The target is a DUF982 domain-containing protein.

Target sequence: MMKRDPFDPKDLILESYRIEGITEGECRSIFLDWALSLPDSEDTQGAVAKLLGLYAAENPDHPMTKVLSEAQQAAARPKRRGGWRSRPRDLQ

Starting binder sequence: SPPEILARLERLARRIAEVLGKSVETVETKIREFVSREARRLGASWEEVLSYWARFFDEILDQ

Computed backbone of the complex, before any changes:
Amino acid sequence: MMKRDPFDPKDLILESYRIEGITEGECRSIFLDWALSLPDSEDTQGAVAKLLGLYAAENPDHPMTKVLSEAQQAAARPKRRGGWRSRPRDLQ
Amino acid sequence: SPPEILARLERLARRIAEVLGKSVETVETKIREFVSREARRLGASWEEVLSYWARFFDEILDQ
């Protein structure tokens, strides 16, 4: 059976690394499409980490690597208030 | 508040639709489905999850 990584449906991220001359704006568009296409079984932040693990070392200056790194950093920013793992206040 | 969060959803959908070349309705539906699934998985309110992902995508779009 042919299968590809469930964290990269339709090989969207893979193909962005194959497009010669791709721009950062194009990579942002592909990333948005990818994020909204990810199946329920995949956590978006976990998938970003897996994609960086696959592609960053060989493509350190590629615009998609920049986009993925920004997505990873945005997810890791200190939250001002509670993460959603456990809700301290749950109603007013 | 519900009116503010719905306006936030619409603005995000318009920005993404413009970038992807898709209709705002299609993108809004996908965002609603995505946020609802994430809220269910995380045990968090729909509004909190939308606010997080709207900021996340806006940061990706803007810089």

Binding has not been measured; every structure and outcome described here is a computational prediction.

Incorporating R8I+K30R+R41A into the binder is predicted to boost affinity. In helix 2, R30 rests against target L36, whereas the lysine has no lasting partner, and A41 gives up a contact with target D43. Position 8, in helix 1, stays out of the interface. Binder I16 also reaches target L36, while binder L42, V49 and Y52 leave target W84. Better burial of that leucine may explain the gain, although no mutation is tested alone. This design becomes the parent sequence.

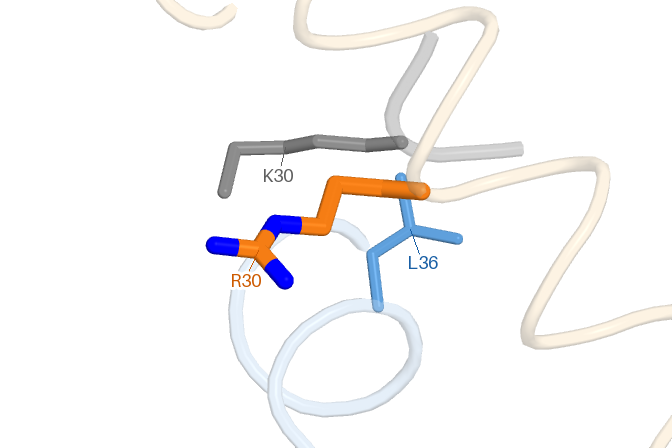
K30R beside target L36, with the old side chain in gray, the new one in orange and the target in blue. These views use one predicted model apiece and draw its polar contacts as dashes; the text counts only contacts that most of the models share.

Introducing R37K+Q63L is expected to lower binding, so the parent sequence stays. Binder R37, in helix 2, pairs with target D40 and hydrogen-bonds to the backbone of target L38, while the terminal Q63 contacts target R28. Lysine keeps the charge but may not bridge both partners as arginine does. The model cannot place this binder reliably.

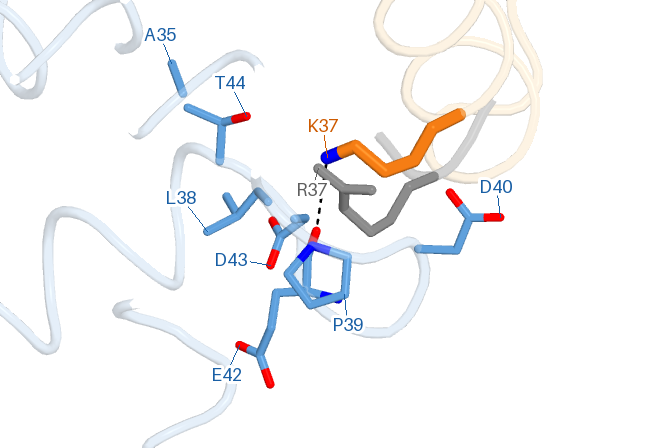
R37K near target L38, P39 and D40.

As a result of K22Y+R30E+I31Y+F34I, predicted affinity decreases sharply, and the mutations are discarded. Loop residue K22 only grazes target D33, but binder R30, I31 and F34 all meet target L36 from helix 2. No dependable complex emerges, perhaps because that whole cluster changes shape at once.

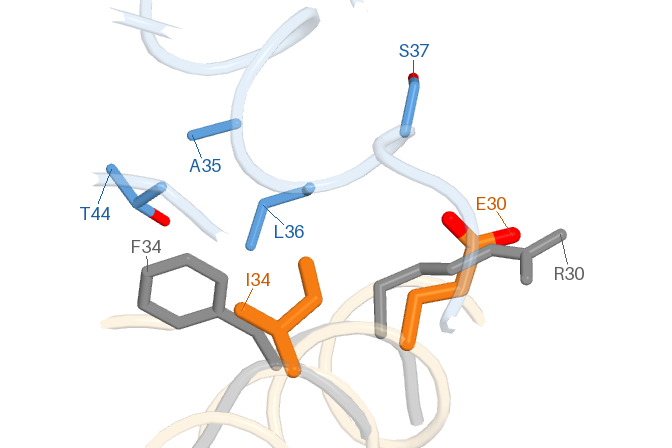
R30E+F34I overlaid on the parent complex, near target A35, L36 and S37.

Incorporating F34M+R37V+E38R+Y52R greatly reduces modelled affinity and leaves the binding mode uncertain. All four positions contact the target in the parent sequence, which is retained: F34 covers target A35 and L36, R37 pairs with target D40, and E38 and Y52 hydrogen-bond to target T44 and the A74 backbone, respectively. Their separate effects cannot be resolved.

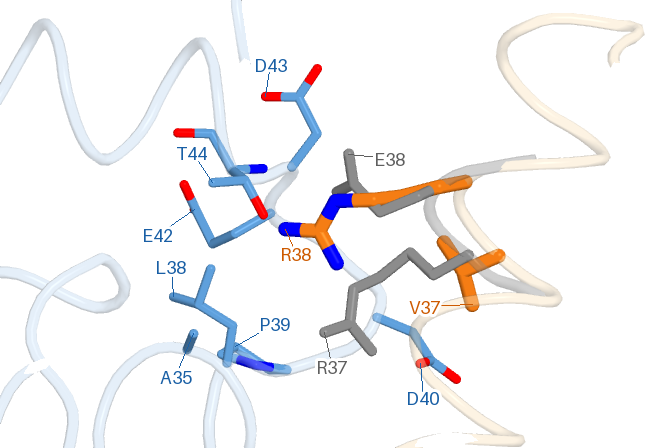
R37V+E38R overlaid on the parent complex, near target L38, D40 and T44.

Introducing I16M+V19N+R37F is predicted to lower binding substantially, and the design is dropped. In helix 1, I16 and V19 lie against target L36 and S29. The new geometry is unreliable, but phenylalanine at binder position 37 can form neither the salt bridge nor the side-chain hydrogen bonds of arginine, a plausible cost.

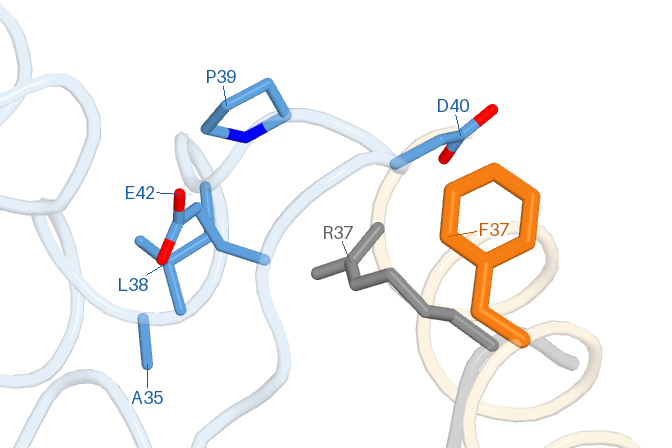
R37F overlaid on the parent complex, near target L38 and D40.

With F34L+R37A+F57P, computed affinity falls steeply, and the design, which has no convincing placement, is set aside. Binder F57 normally sits against target L32 and A35. Proline removes that ring and probably distorts helix 3, while the other mutations shrink two contacting side chains in helix 2.

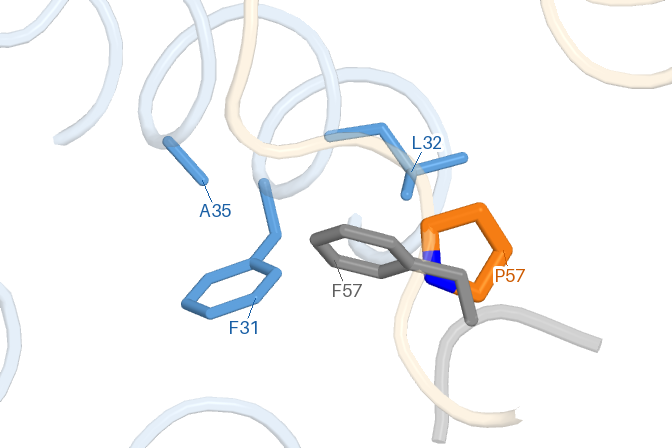
F57P overlaid on the parent complex, near target F31, L32 and A35.

Incorporating F34Y+R37F+A41L+A44S is expected to reduce affinity greatly, leaving the parent sequence in place. Neither binder alanine contacts the target consistently, so suspicion falls on the loss of R37 and the hydroxyl added near nonpolar target A35 and L36. The predicted complex is too uncertain to confirm either.

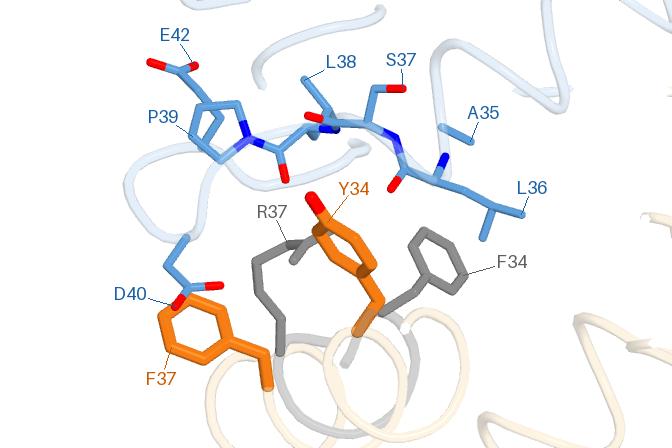
F34Y+R37F overlaid on the parent complex, near target A35, L36 and D40.

Introducing E38Q+R40P+F56V leaves predicted binding about the same, and the parent sequence is kept. In helix 3, V56 still touches target A74 but cannot reach target F31 and A71. Binder Q38 loses the hydrogen bond to target T44, and P40 loses a glancing contact with target D40. New packing between binder F34 and target T44 may compensate, though the contacts do not explain why helix 2 tolerates proline.

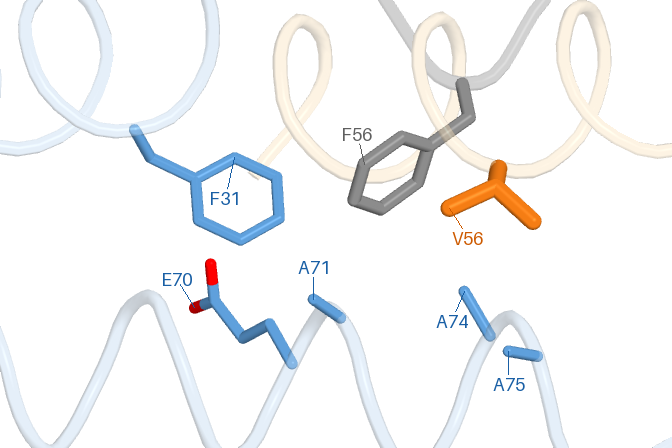
F56V near target F31, A71 and A74.

As a result of I31V+W53L, modelled affinity decreases markedly, and neither mutation is kept. Binder I31 contacts target L36, and W53, in helix 3, contacts target T44. Both replacements are hydrophobic but smaller, so the lack of a well-defined complex suggests that side-chain volume matters at one or both sites.

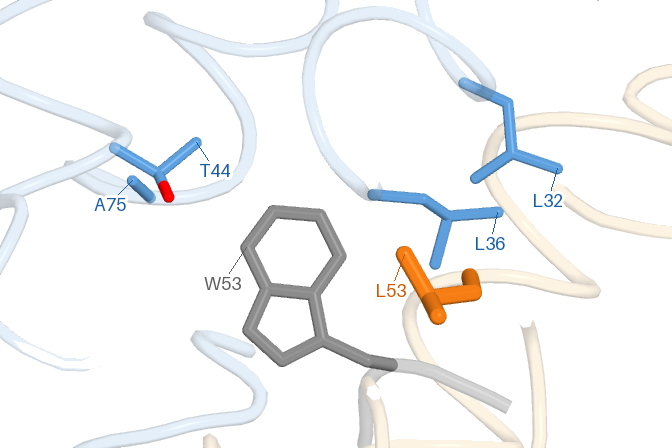
W53L with target L32, L36, T44 and A75.

Incorporating A7R+F34R+Y52F+F56M is predicted to reduce affinity, and the design is rejected. Binder A7 lies outside the interface, but F34R brings charge to a nonpolar patch, Y52F removes a hydrogen-bonding hydroxyl, and F56M replaces a ring with a flexible chain. With no trustworthy structure, any of these could be responsible.

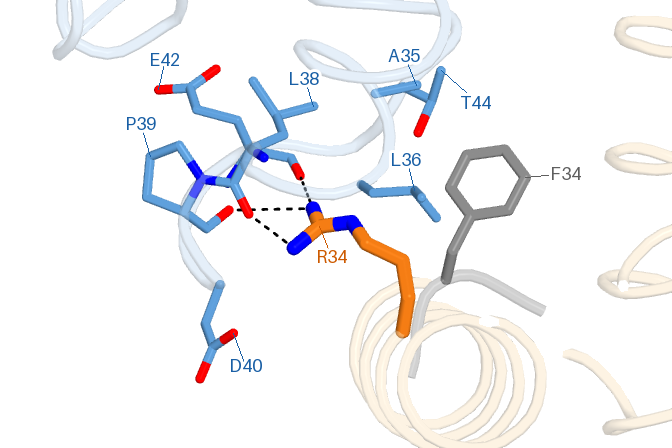
F34R near target A35, L36 and T44.

Introducing I31V+Y52F lowers computed binding, so the parent sequence stands. The shorter V31 only brushes target L36. In helix 3, F52 lies against target A74, P78 and W84 but cannot hydrogen-bond to the A74 backbone. The added packing apparently fails to repay these losses.

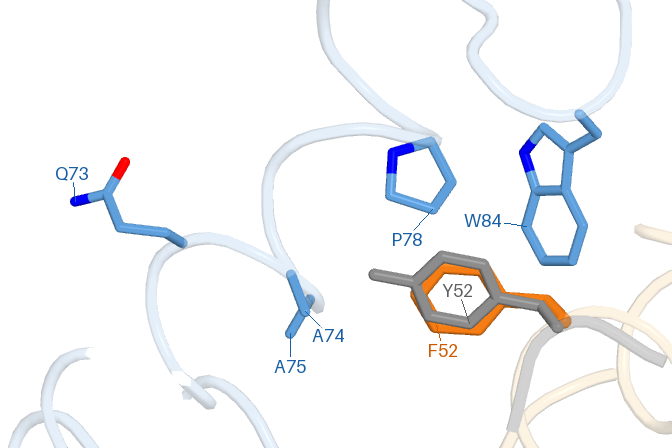
Y52F near target A74, P78 and W84.

With L20Y+E38T, predicted affinity drops sharply, and both mutations are abandoned. In helix 1, L20 fits against target S29 and D33, where tyrosine may be too bulky. Threonine at binder position 38 may be too short to reach target T44. The model settles on no clear arrangement.

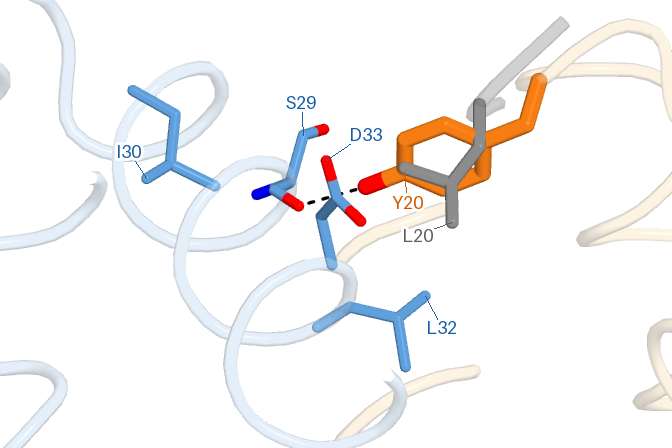
L20Y near target S29, L32 and D33.

Incorporating K22R+R30N+E38R+F56W is expected to boost affinity, and this design becomes the parent sequence. Binder W56 keeps the contacts with target F31, A71 and A74, adds target A35, T44 and A75, and hydrogen-bonds to the target A71 backbone. The larger indole, with its NH donor, seems well suited to this mostly nonpolar pocket. Binder R22 forms a salt bridge with target D33, and R38 preserves the hydrogen bond to target T44, while N30 leaves target L36. The binder also shifts, breaking the salt bridge from its R37 to target D40, so that pairing appears dispensable here.

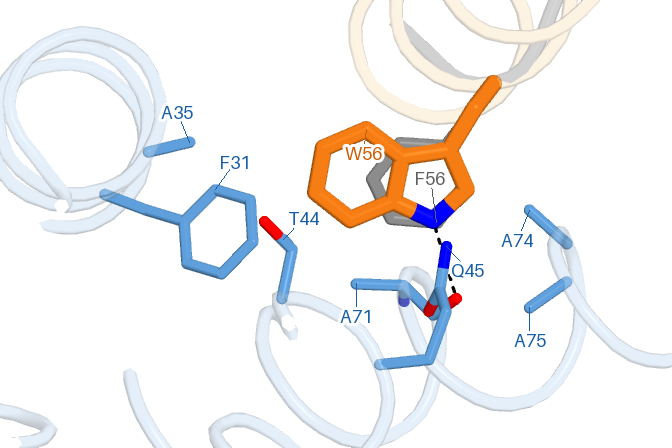
F56W among target F31, A35, A71 and A74, with the earlier binder overlaid on the new complex.

Introducing V19E+N30R is predicted to raise binding, and both mutations pass into the parent sequence. In helix 1, E19 keeps valine's contact with target L32 while adding a salt bridge to target R28 and hydrogen bonds to target S29. The restored R30 lies against target L36, hydrogen-bonds to target S37 and the D33 backbone, and takes over the D33 salt bridge from binder R22. Both side chains combine packing with complementary charge, which probably outweighs the lost backbone hydrogen bond between binder I60 and target R28.

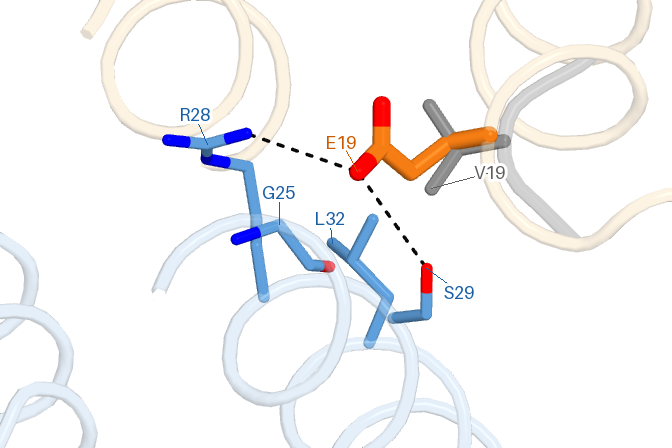
V19E near target G25, R28, S29 and L32.

As a result of L20F+F34Y+L42I+E48D, computed affinity decreases greatly, and the design is discarded without a reliable placement. Binder L42 and, faintly, E48 touch target L91. An aromatic ring at binder position 20 and tyrosine at 34 have each appeared in an earlier large loss, suggesting a tight fit at those sites, although neither is isolated.

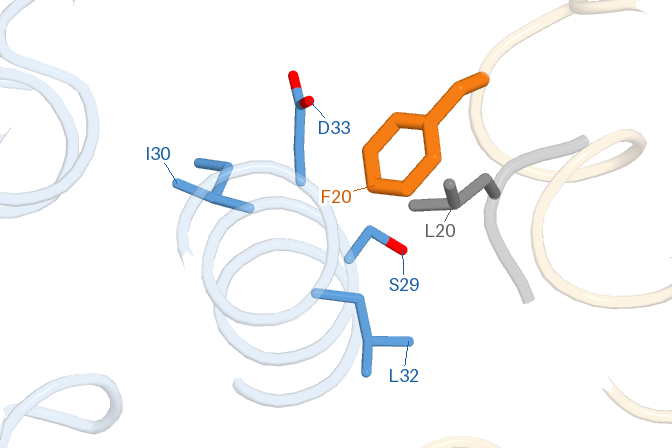
L20F near target S29, L32 and D33.

Incorporating R30T+R55M+L61F strongly reduces predicted affinity, so the parent sequence is unchanged. Binder T30 loses the polar network with target D33 and S37 and scarcely reaches target L36. In helix 3, M55 meets target R81 and F61 meets target L32, while binder R22 and R37 regain their salt bridges. The lost network may contribute, but a short asparagine at position 30 is tolerated earlier, so it may not explain the whole decline.

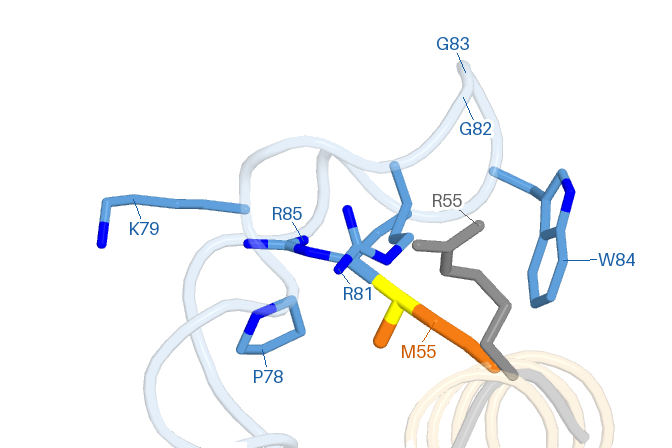
R55M near target K79, R81 and W84.

Introducing E19A+L42E+E48D+E59H is expected to lower binding, and the mutations are not adopted. Binder A19 retains only a backbone hydrogen bond with target S29, and H59, in helix 3, trades contacts with target A74 and R77 for one with target E70. Binder positions 42 and 48 leave target L91, and the binder shifts. Losing the salt bridges to target R28 and R77 is a likely cost.

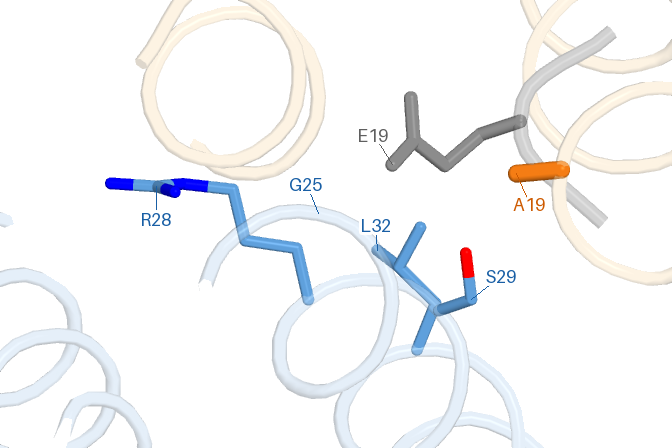
E19A near target G25, R28, S29 and L32.

The best design overall carries R8I+V19E+K22R+K30R+E38R+R41A+F56W and is predicted to bind far better than the starting binder.

Final sequence: SPPEILAILERLARRIAEELGRSVETVETRIREFVSRRARALGASWEEVLSYWARWFDEILDQ

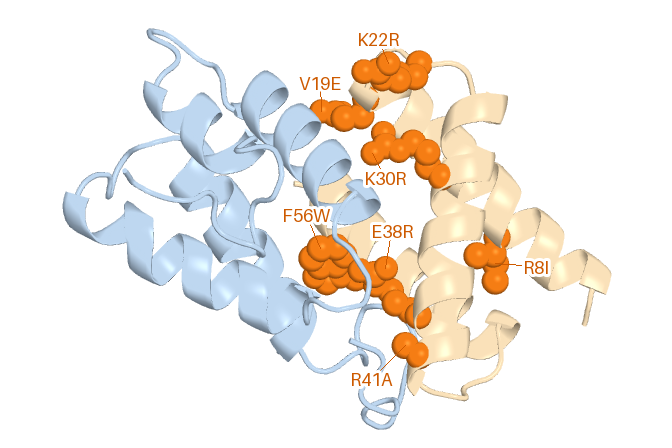
The final complex, with the target in pale blue, the binder in pale orange and side chains that differ from the start as orange spheres.

The predictions favor a binder with a hydrophobic center: F34 and F57 over target A35 and L36, W53 against target T44, I60 against target F31 and A71, and W56 in the pocket lined by target F31, A35, A71 and A74. Around it they favor long, charged side chains, with E19 and E59 facing target R28 and R77, R30 spanning target D33 to S37, and R37 and R38 donating hydrogen bonds to the target backbone around L38. Binder L20, I31 and Y52 are also best retained.

The changes to avoid, inferred from designs with several mutations each, are aromatic rings at binder position 20, replacement of F34 or R37, smaller side chains at 31 and 53, proline at 57, and loss of the glutamates that pair with the target's arginines.